# Minibinder substitutions against a Thermotogae antitoxin

A phenylalanine on one helix is the most distinctive residue of this site on a Thermotogae antitoxin. Beside it lie small hydrophobic residues, a strand available for backbone pairing and two tyrosines. None of the structures or effects described here was measured; all are model predictions.

Target: MDLSRVSFYSLADAKARFSQVVEEAKTKDVVVTKNGVPAVAVIDYEKYKKLMEFMDEILDTYLLDIGNVEKYLELKRYFEFNDSQEV

Starting 75-residue minibinder: SMTREEKIEAIADGLQEANERGEPAPVPLVLKDENGRPVVLVVMPPPPNATRETYLERAEVALELAEAFEEEVSQ

The predicted pose of the binder on its target:
Amino acid sequence: MDLSRVSFYSLADAKARFSQVVEEAKTKDVVVTKNGVPAVAVIDYEKYKKLMEFMDEILDTYLLDIGNVEKYLELKRYFEFNDSQEV
Amino acid sequence: SMTREEKIEAIADGLQEANERGEPAPVPLVLKDENGRPVVLVVMPPPPNATRETYLERAEVALELAEAFEEEVSQ
């Protein structure tokens, strides 16, 4: 993974620099850390909406055809969608 | 209305229930920036061996961010 595409903020910095965090989220992945551990991702709404629309299509398919294990594995693949996996 | 602690507990409960079922369903929070445009907070699931304290900590981070963002926007 290319970490140069990710901006990290401590919780305190994210609270103090709200406008910068939101602006960066439009073009980069933004992660807020607590004690150096990633806790919350900040995502552009349009990107999130596309992800959720994609997930809804997958869930409809899997509710009809697939049991718990296969559903879980496909949802994990969906969250890794930047790896250009087929839908 | 919910207290702050009740909100934290609810977020942590949702995250823990999803994680224990093996579902990668982060709990999103939707906020609005200073221009009224929405942004989404996605709480990252803790590792499989995490304690309840970890779920509460991540829920609190998300809520603190949401409160800070809403305060700046709402005036």

At the start, the binder's second helix lay across target L11, K15 and that phenylalanine, F18. Binder V40, V42 and M44 made backbone hydrogen bonds with target I43, A41 and A39, respectively. Each round was built on, and compared with, the reference: the best design up to that point.

## Round 1: P24V

Note on P24V: predicted binding stayed about level. Neither proline nor valine at this binder loop position made a lasting target contact. The pose moved and binder M44 reached target V40, but the substitution was not kept.

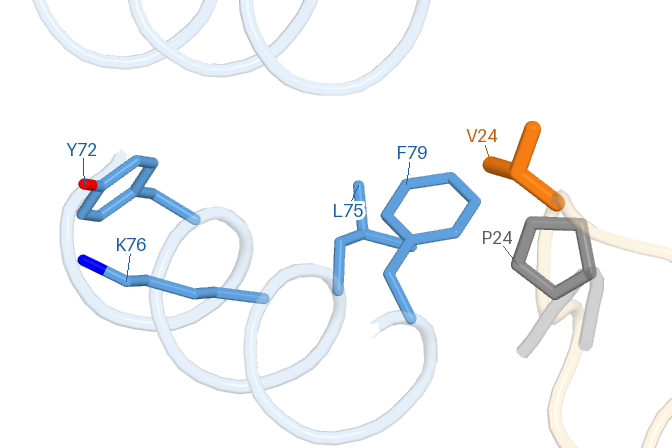
P24V near target Y72, L75, K76 and F79, with the old side chain gray, the new one orange and target residues blue. Throughout, dashed lines are the polar contacts of just the one model drawn; only those that persist from model to model count as bonds in the text.

## Round 2: M44L

The M44L variant's predicted affinity was higher, and it became the reference. In a shifted pose, this loop residue kept its backbone hydrogen bond to target A39 and its packing on P38 and A39, while trading target V31 and A41 for V40. Leucine is hydrophobic and less flexible than methionine, though the contacts alone did not explain the gain.

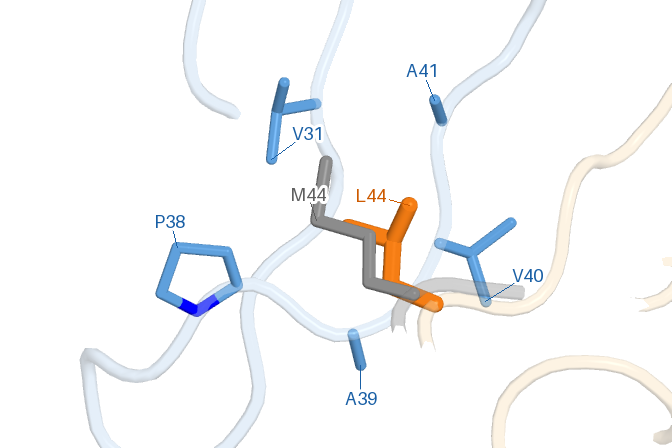
M44L with target V31, P38, A39, V40 and A41.

## Round 3: F69E/E72W

With F69E/E72W, the complex was predicted to form about as readily, so neither was adopted. On the binder's second helix, glutamate 69 rested against target F18 as phenylalanine had. E72 had only grazed target F18 and S19, and tryptophan merely brushed S19. Either both positions were tolerant or the effects cancelled.

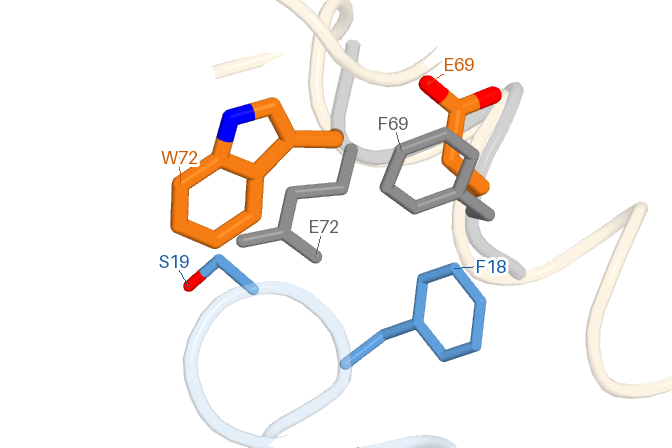
F69E/E72W overlaid near target F18 and S19.

## Round 4: E57D

E57D came out roughly equivalent to the reference in modelled binding and was set aside. The shorter acid, on the second helix, stayed against target K34 and added a salt bridge to it. Elsewhere, binder P28 reached target F79, while binder R58 lost a hydrogen bond to the target P38 backbone. These gains and losses may have balanced.

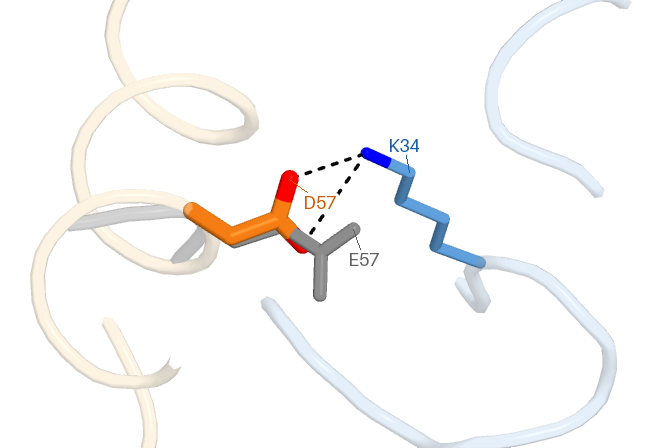
E57D overlaid beside target K34.

## Round 5: P28T/V39L

Against the reference, P28T/V39L won on predicted affinity by a wide margin, and both were carried forward. On the binder's first strand, threonine settled against target Y48, which proline had hardly reached. On the second strand, valine had touched only target V22, whereas the longer leucine spanned target F18, V22 and V42.

As the pose adjusted, binder V30 gained target Y45 and binder A68 moved from target K15 to F18. Fuller hydrophobic packing was a plausible cause, but neither substitution could be credited alone.

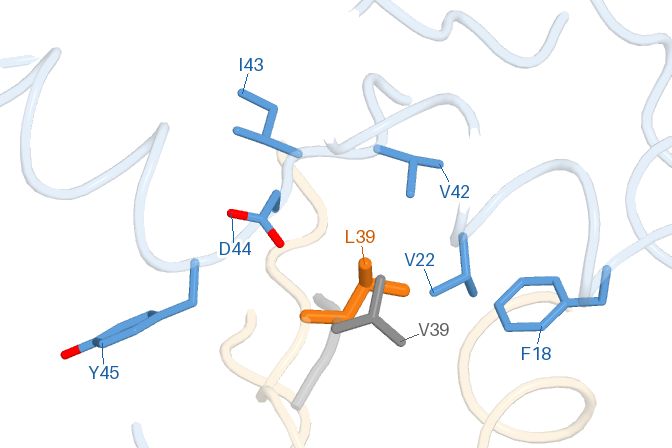
V39L with target F18, V22, V42 and neighbors.

## Round 6: P38Y

Note on P38Y: predicted binding went up, making this the new reference. Both residues, on the binder's second strand, lay against target Y45. Tyrosine may have offered that ring a broader surface, and it also suits a strand better than proline does.

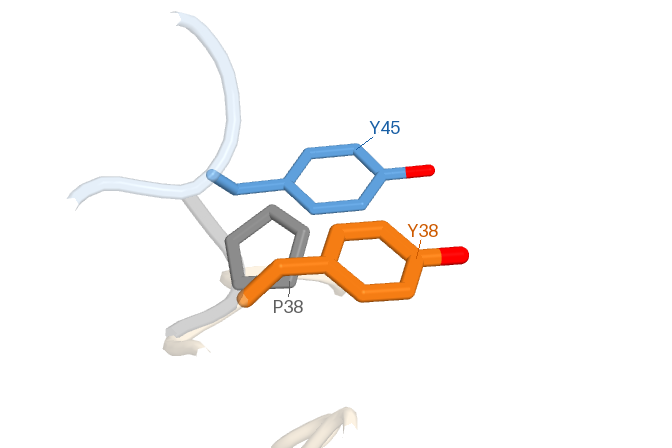
P38Y overlaid beside target Y45.

## Round 7: L31I/A62W

The computed affinity of L31I/A62W was far lower, and the pair was dropped. Position 31, on the first strand, had no stable target contact either way. On the second helix, tryptophan pressed against target V40, which alanine had barely met. The pose changed, separating binder T28 from target Y48 and binder L39 from target F18. Crowding by tryptophan or altered packing within the binder could have been responsible.

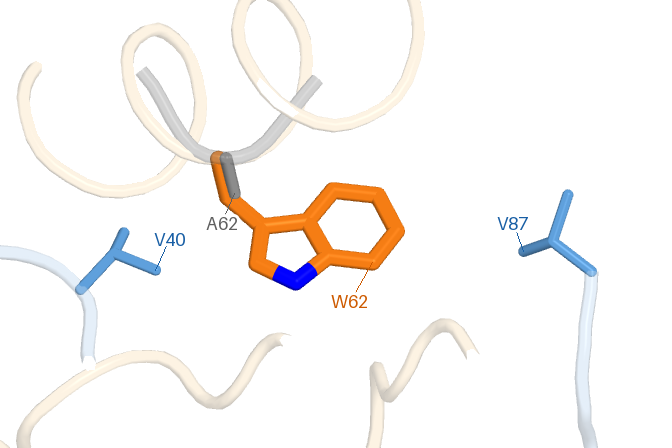
A62W with target V40 and V87.

## Round 8: L39M

With L39M, the complex was expected to form less readily, so leucine stayed. Methionine met the same target residues, F18, V22 and V42, in a shifted pose. Leucine's branched shape perhaps fitted this hydrophobic patch more snugly than a flexible, unbranched chain.

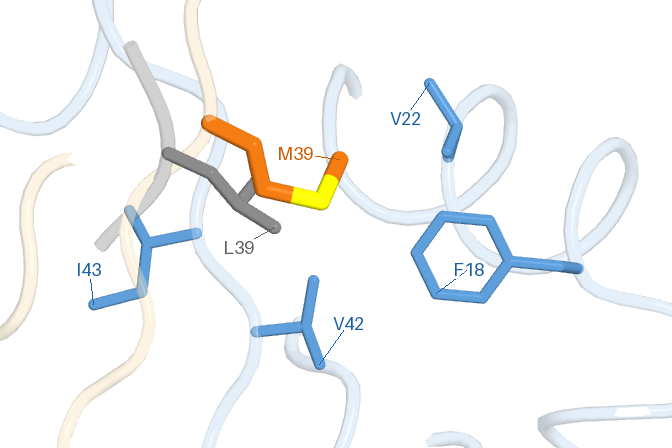
L39M with target F18, V22, V42 and I43.

## Round 9: L44F

L44F was about equivalent in predicted binding and was not retained. Phenylalanine preserved leucine's contacts with target P38 and A39, including the backbone hydrogen bond, and added target V40 and A41 as the pose moved. There was apparently room for a ring, but no benefit from it.

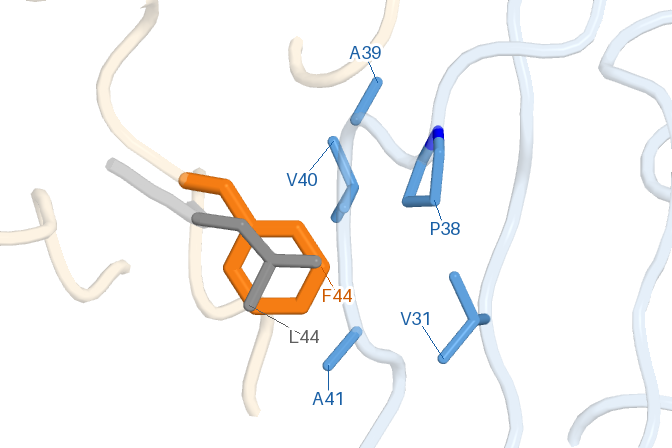
L44F with target V31, P38, A39, V40 and A41.

## Round 10: L31Q/A62M

L31Q/A62M lost heavily on modelled affinity and was discarded. Glutamine, like leucine, made no steady target contact, and methionine only skimmed target V40, as alanine had. Yet the binder shifted, with its T28, V30 and L39 leaving target Y48, Y45 and F18, respectively. The damage therefore looked indirect.

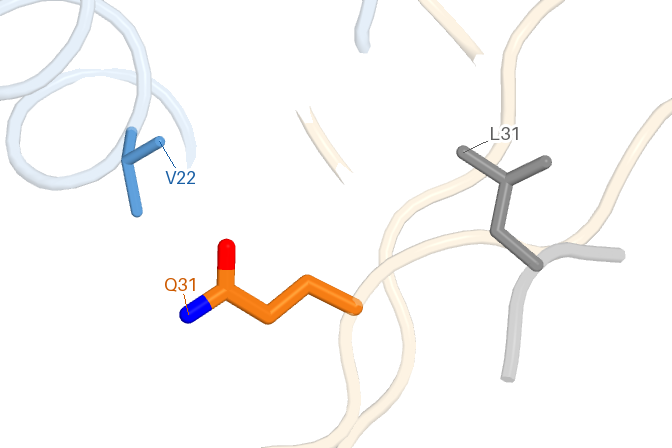
L31Q overlaid near target V22.

## Round 11: E72Q

Note on E72Q: computed binding stayed about the same, as did the reference. Glutamate had touched and hydrogen-bonded to target S19, while neutral glutamine leaned on F18 instead. Neither the charge nor that bond seemed essential.

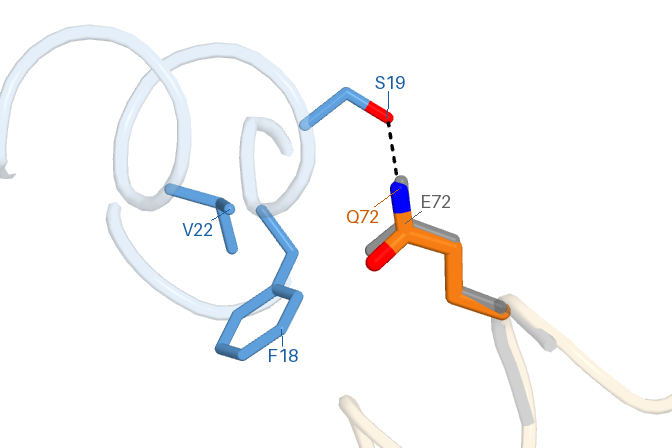
E72Q with target F18, S19 and V22.

## Round 12: E23F/F69Y

The predicted affinity of E23F/F69Y was much lower, and neither was kept. Binder loop residue E23 had lacked a steady partner, whereas phenylalanine reached target K71, L75, Y78 and F79. Tyrosine 69 remained on target F18. The new patch may have pulled the binder into a poorer pose, but the contacts did not explain the loss or separate the two substitutions.

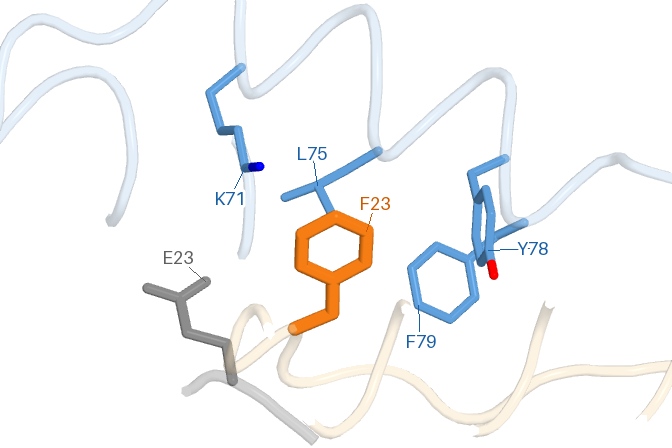
E23F overlaid near target K71, L75, Y78 and F79.

## Round 13: A68G

With A68G, the complex was predicted to form far less readily, so alanine was retained. Its methyl group had sat against target F18, and glycine left no stable contact. In the altered pose, binder V30 also lost target Y45. Glycine probably both removed useful packing and loosened the second helix.

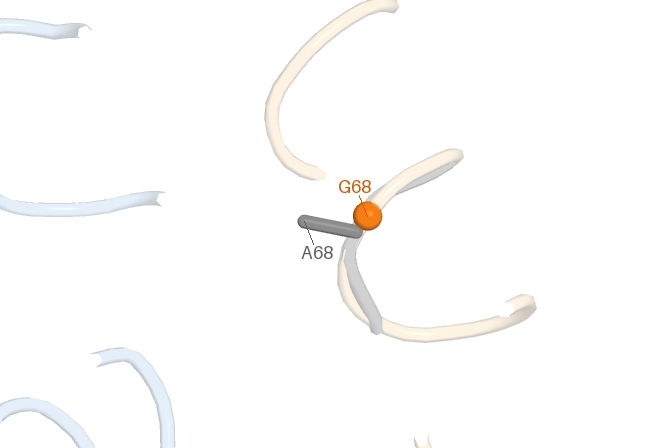
A68G overlaid, with no target residue close enough to draw.

## Round 14: L31Q

L31Q alone was far weaker than the reference in predicted binding and was rejected. Neither side chain held a target contact, yet binder T28 and V30 again came away from target Y48 and Y45. This substitution was enough to produce a large loss like that of round 10. L31 likely supported the binder's own fold, holding its strands in position.

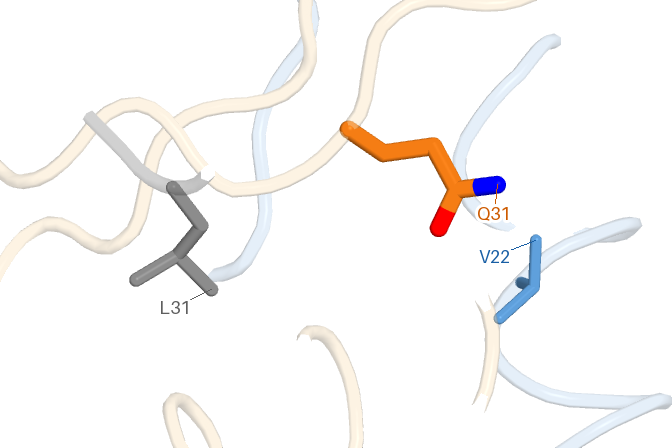
L31Q overlaid near target V22.

## Round 15: T28V/L44N

T28V/L44N lost on computed affinity and was not carried forward. Valine met target Y48 as threonine had. In a shifted pose, asparagine kept the contacts with target A39 but replaced leucine's packing on target P38 with a hydrogen bond to its backbone. A polar group may have suited this nonpolar spot poorly, although T28V could also have contributed.

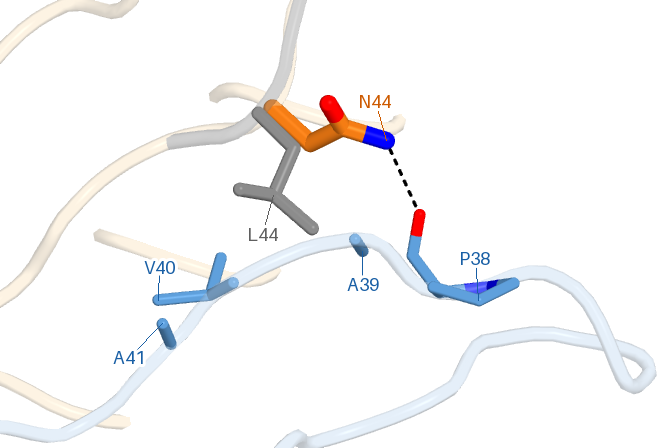
L44N with target P38, A39, V40 and A41.

## Round 16: L65E

Note on L65E: predicted binding fell steeply, and leucine stayed. From the second helix, it had nestled among target L11, V32 and V40. With glutamate, no reliable pose emerged, probably because burying a charge among these hydrophobic residues was too costly.

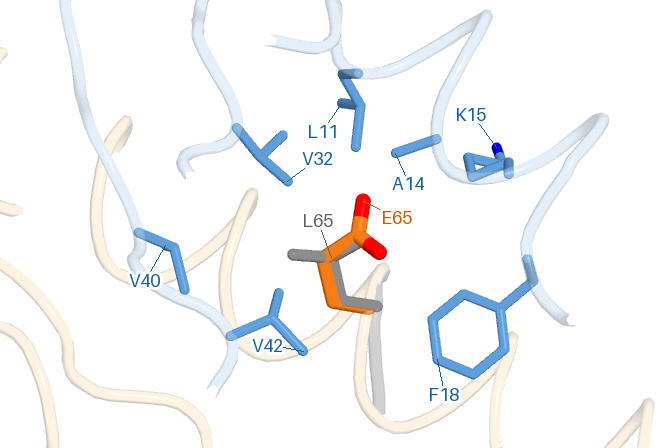
L65E placed on the earlier pose, with target L11, V32, V40 and neighbors.

## Round 17: K32R

The K32R variant's expected affinity was about the same, and lysine was kept. This first-strand position had no persistent target contact with either residue, and the substitution preserved its positive charge.

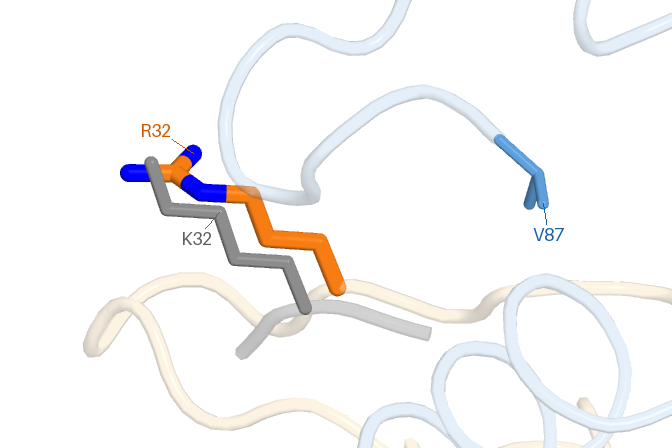
K32R near target V87.

## Round 18: R58I

With R58I, the complex was predicted to form much less readily, so arginine remained. Both side chains, on the second helix, touched target A39. The shifted pose even added contacts, such as binder V61 with target V32, so these did not account for the loss. Arginine's reach or charge may have mattered, or β-branched isoleucine may have strained the helix.

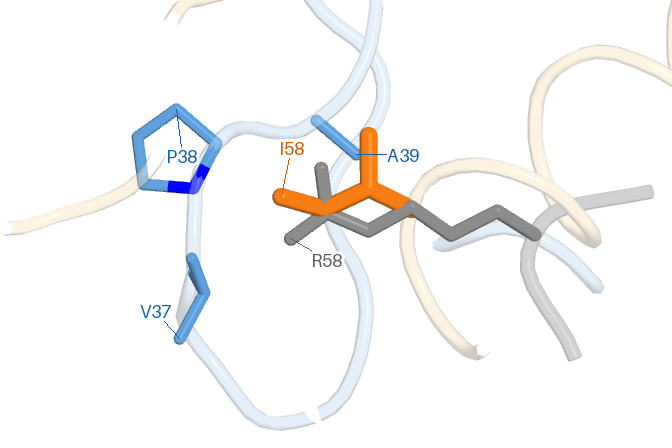
R58I with target V37, P38 and A39.

## Round 19: V40R/A68G

V40R/A68G was far weaker in modelled binding and was dropped. Binder V40 had paired with the target I43 backbone and packed against I43, Y45 and Y48, while binder A68 had touched target F18. The variant gave no trustworthy pose. Arginine plausibly clashed with that hydrophobic cluster, but A68G alone had already caused a large loss, leaving the share of V40R uncertain.

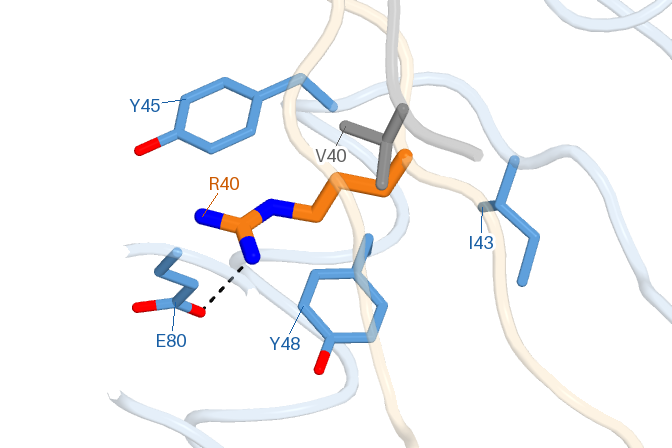
V40R with target I43, Y45, Y48 and E80.

## P28T/P38Y/V39L/M44L

The best design overall was the reference from round 6. It had a confidently modelled interface and was predicted to bind far better than the start.

Final sequence: SMTREEKIEAIADGLQEANERGEPAPVTLVLKDENGRYLVLVVLPPPPNATRETYLERAEVALELAEAFEEEVSQ

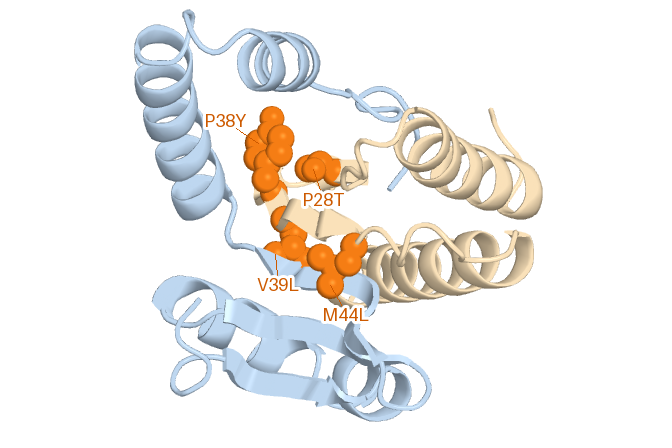
The final complex, with the target pale blue, the binder pale orange and the substituted side chains as orange spheres.

## What the target wanted from a binder

The predictions favored backbone pairing from binder positions 40, 42 and 44 to the target strand, surrounded by well-fitted hydrophobic side chains. They preferred leucine at binder 39 against target F18, V22 and V42, leucine at 65 against target L11, V32 and V40, and alanine at 68 against F18. Leucine or phenylalanine served at 44. Binder Y38 suited target Y45, and T28, introduced together with L39, met target Y48. Binder L31 and R58 were worth preserving for reasons their target contacts did not reveal, while 24, 32, 57 and 72 tolerated the substitutions tried.

The predictions argued against charge at 65, glycine at 68, glutamine at 31, isoleucine at 58 and methionine at 39. Bulk at 62, phenylalanine at 23, arginine at 40 and asparagine at 44 were suspect, though seen only in pairs. Extra contacts alone did not reliably improve predicted binding.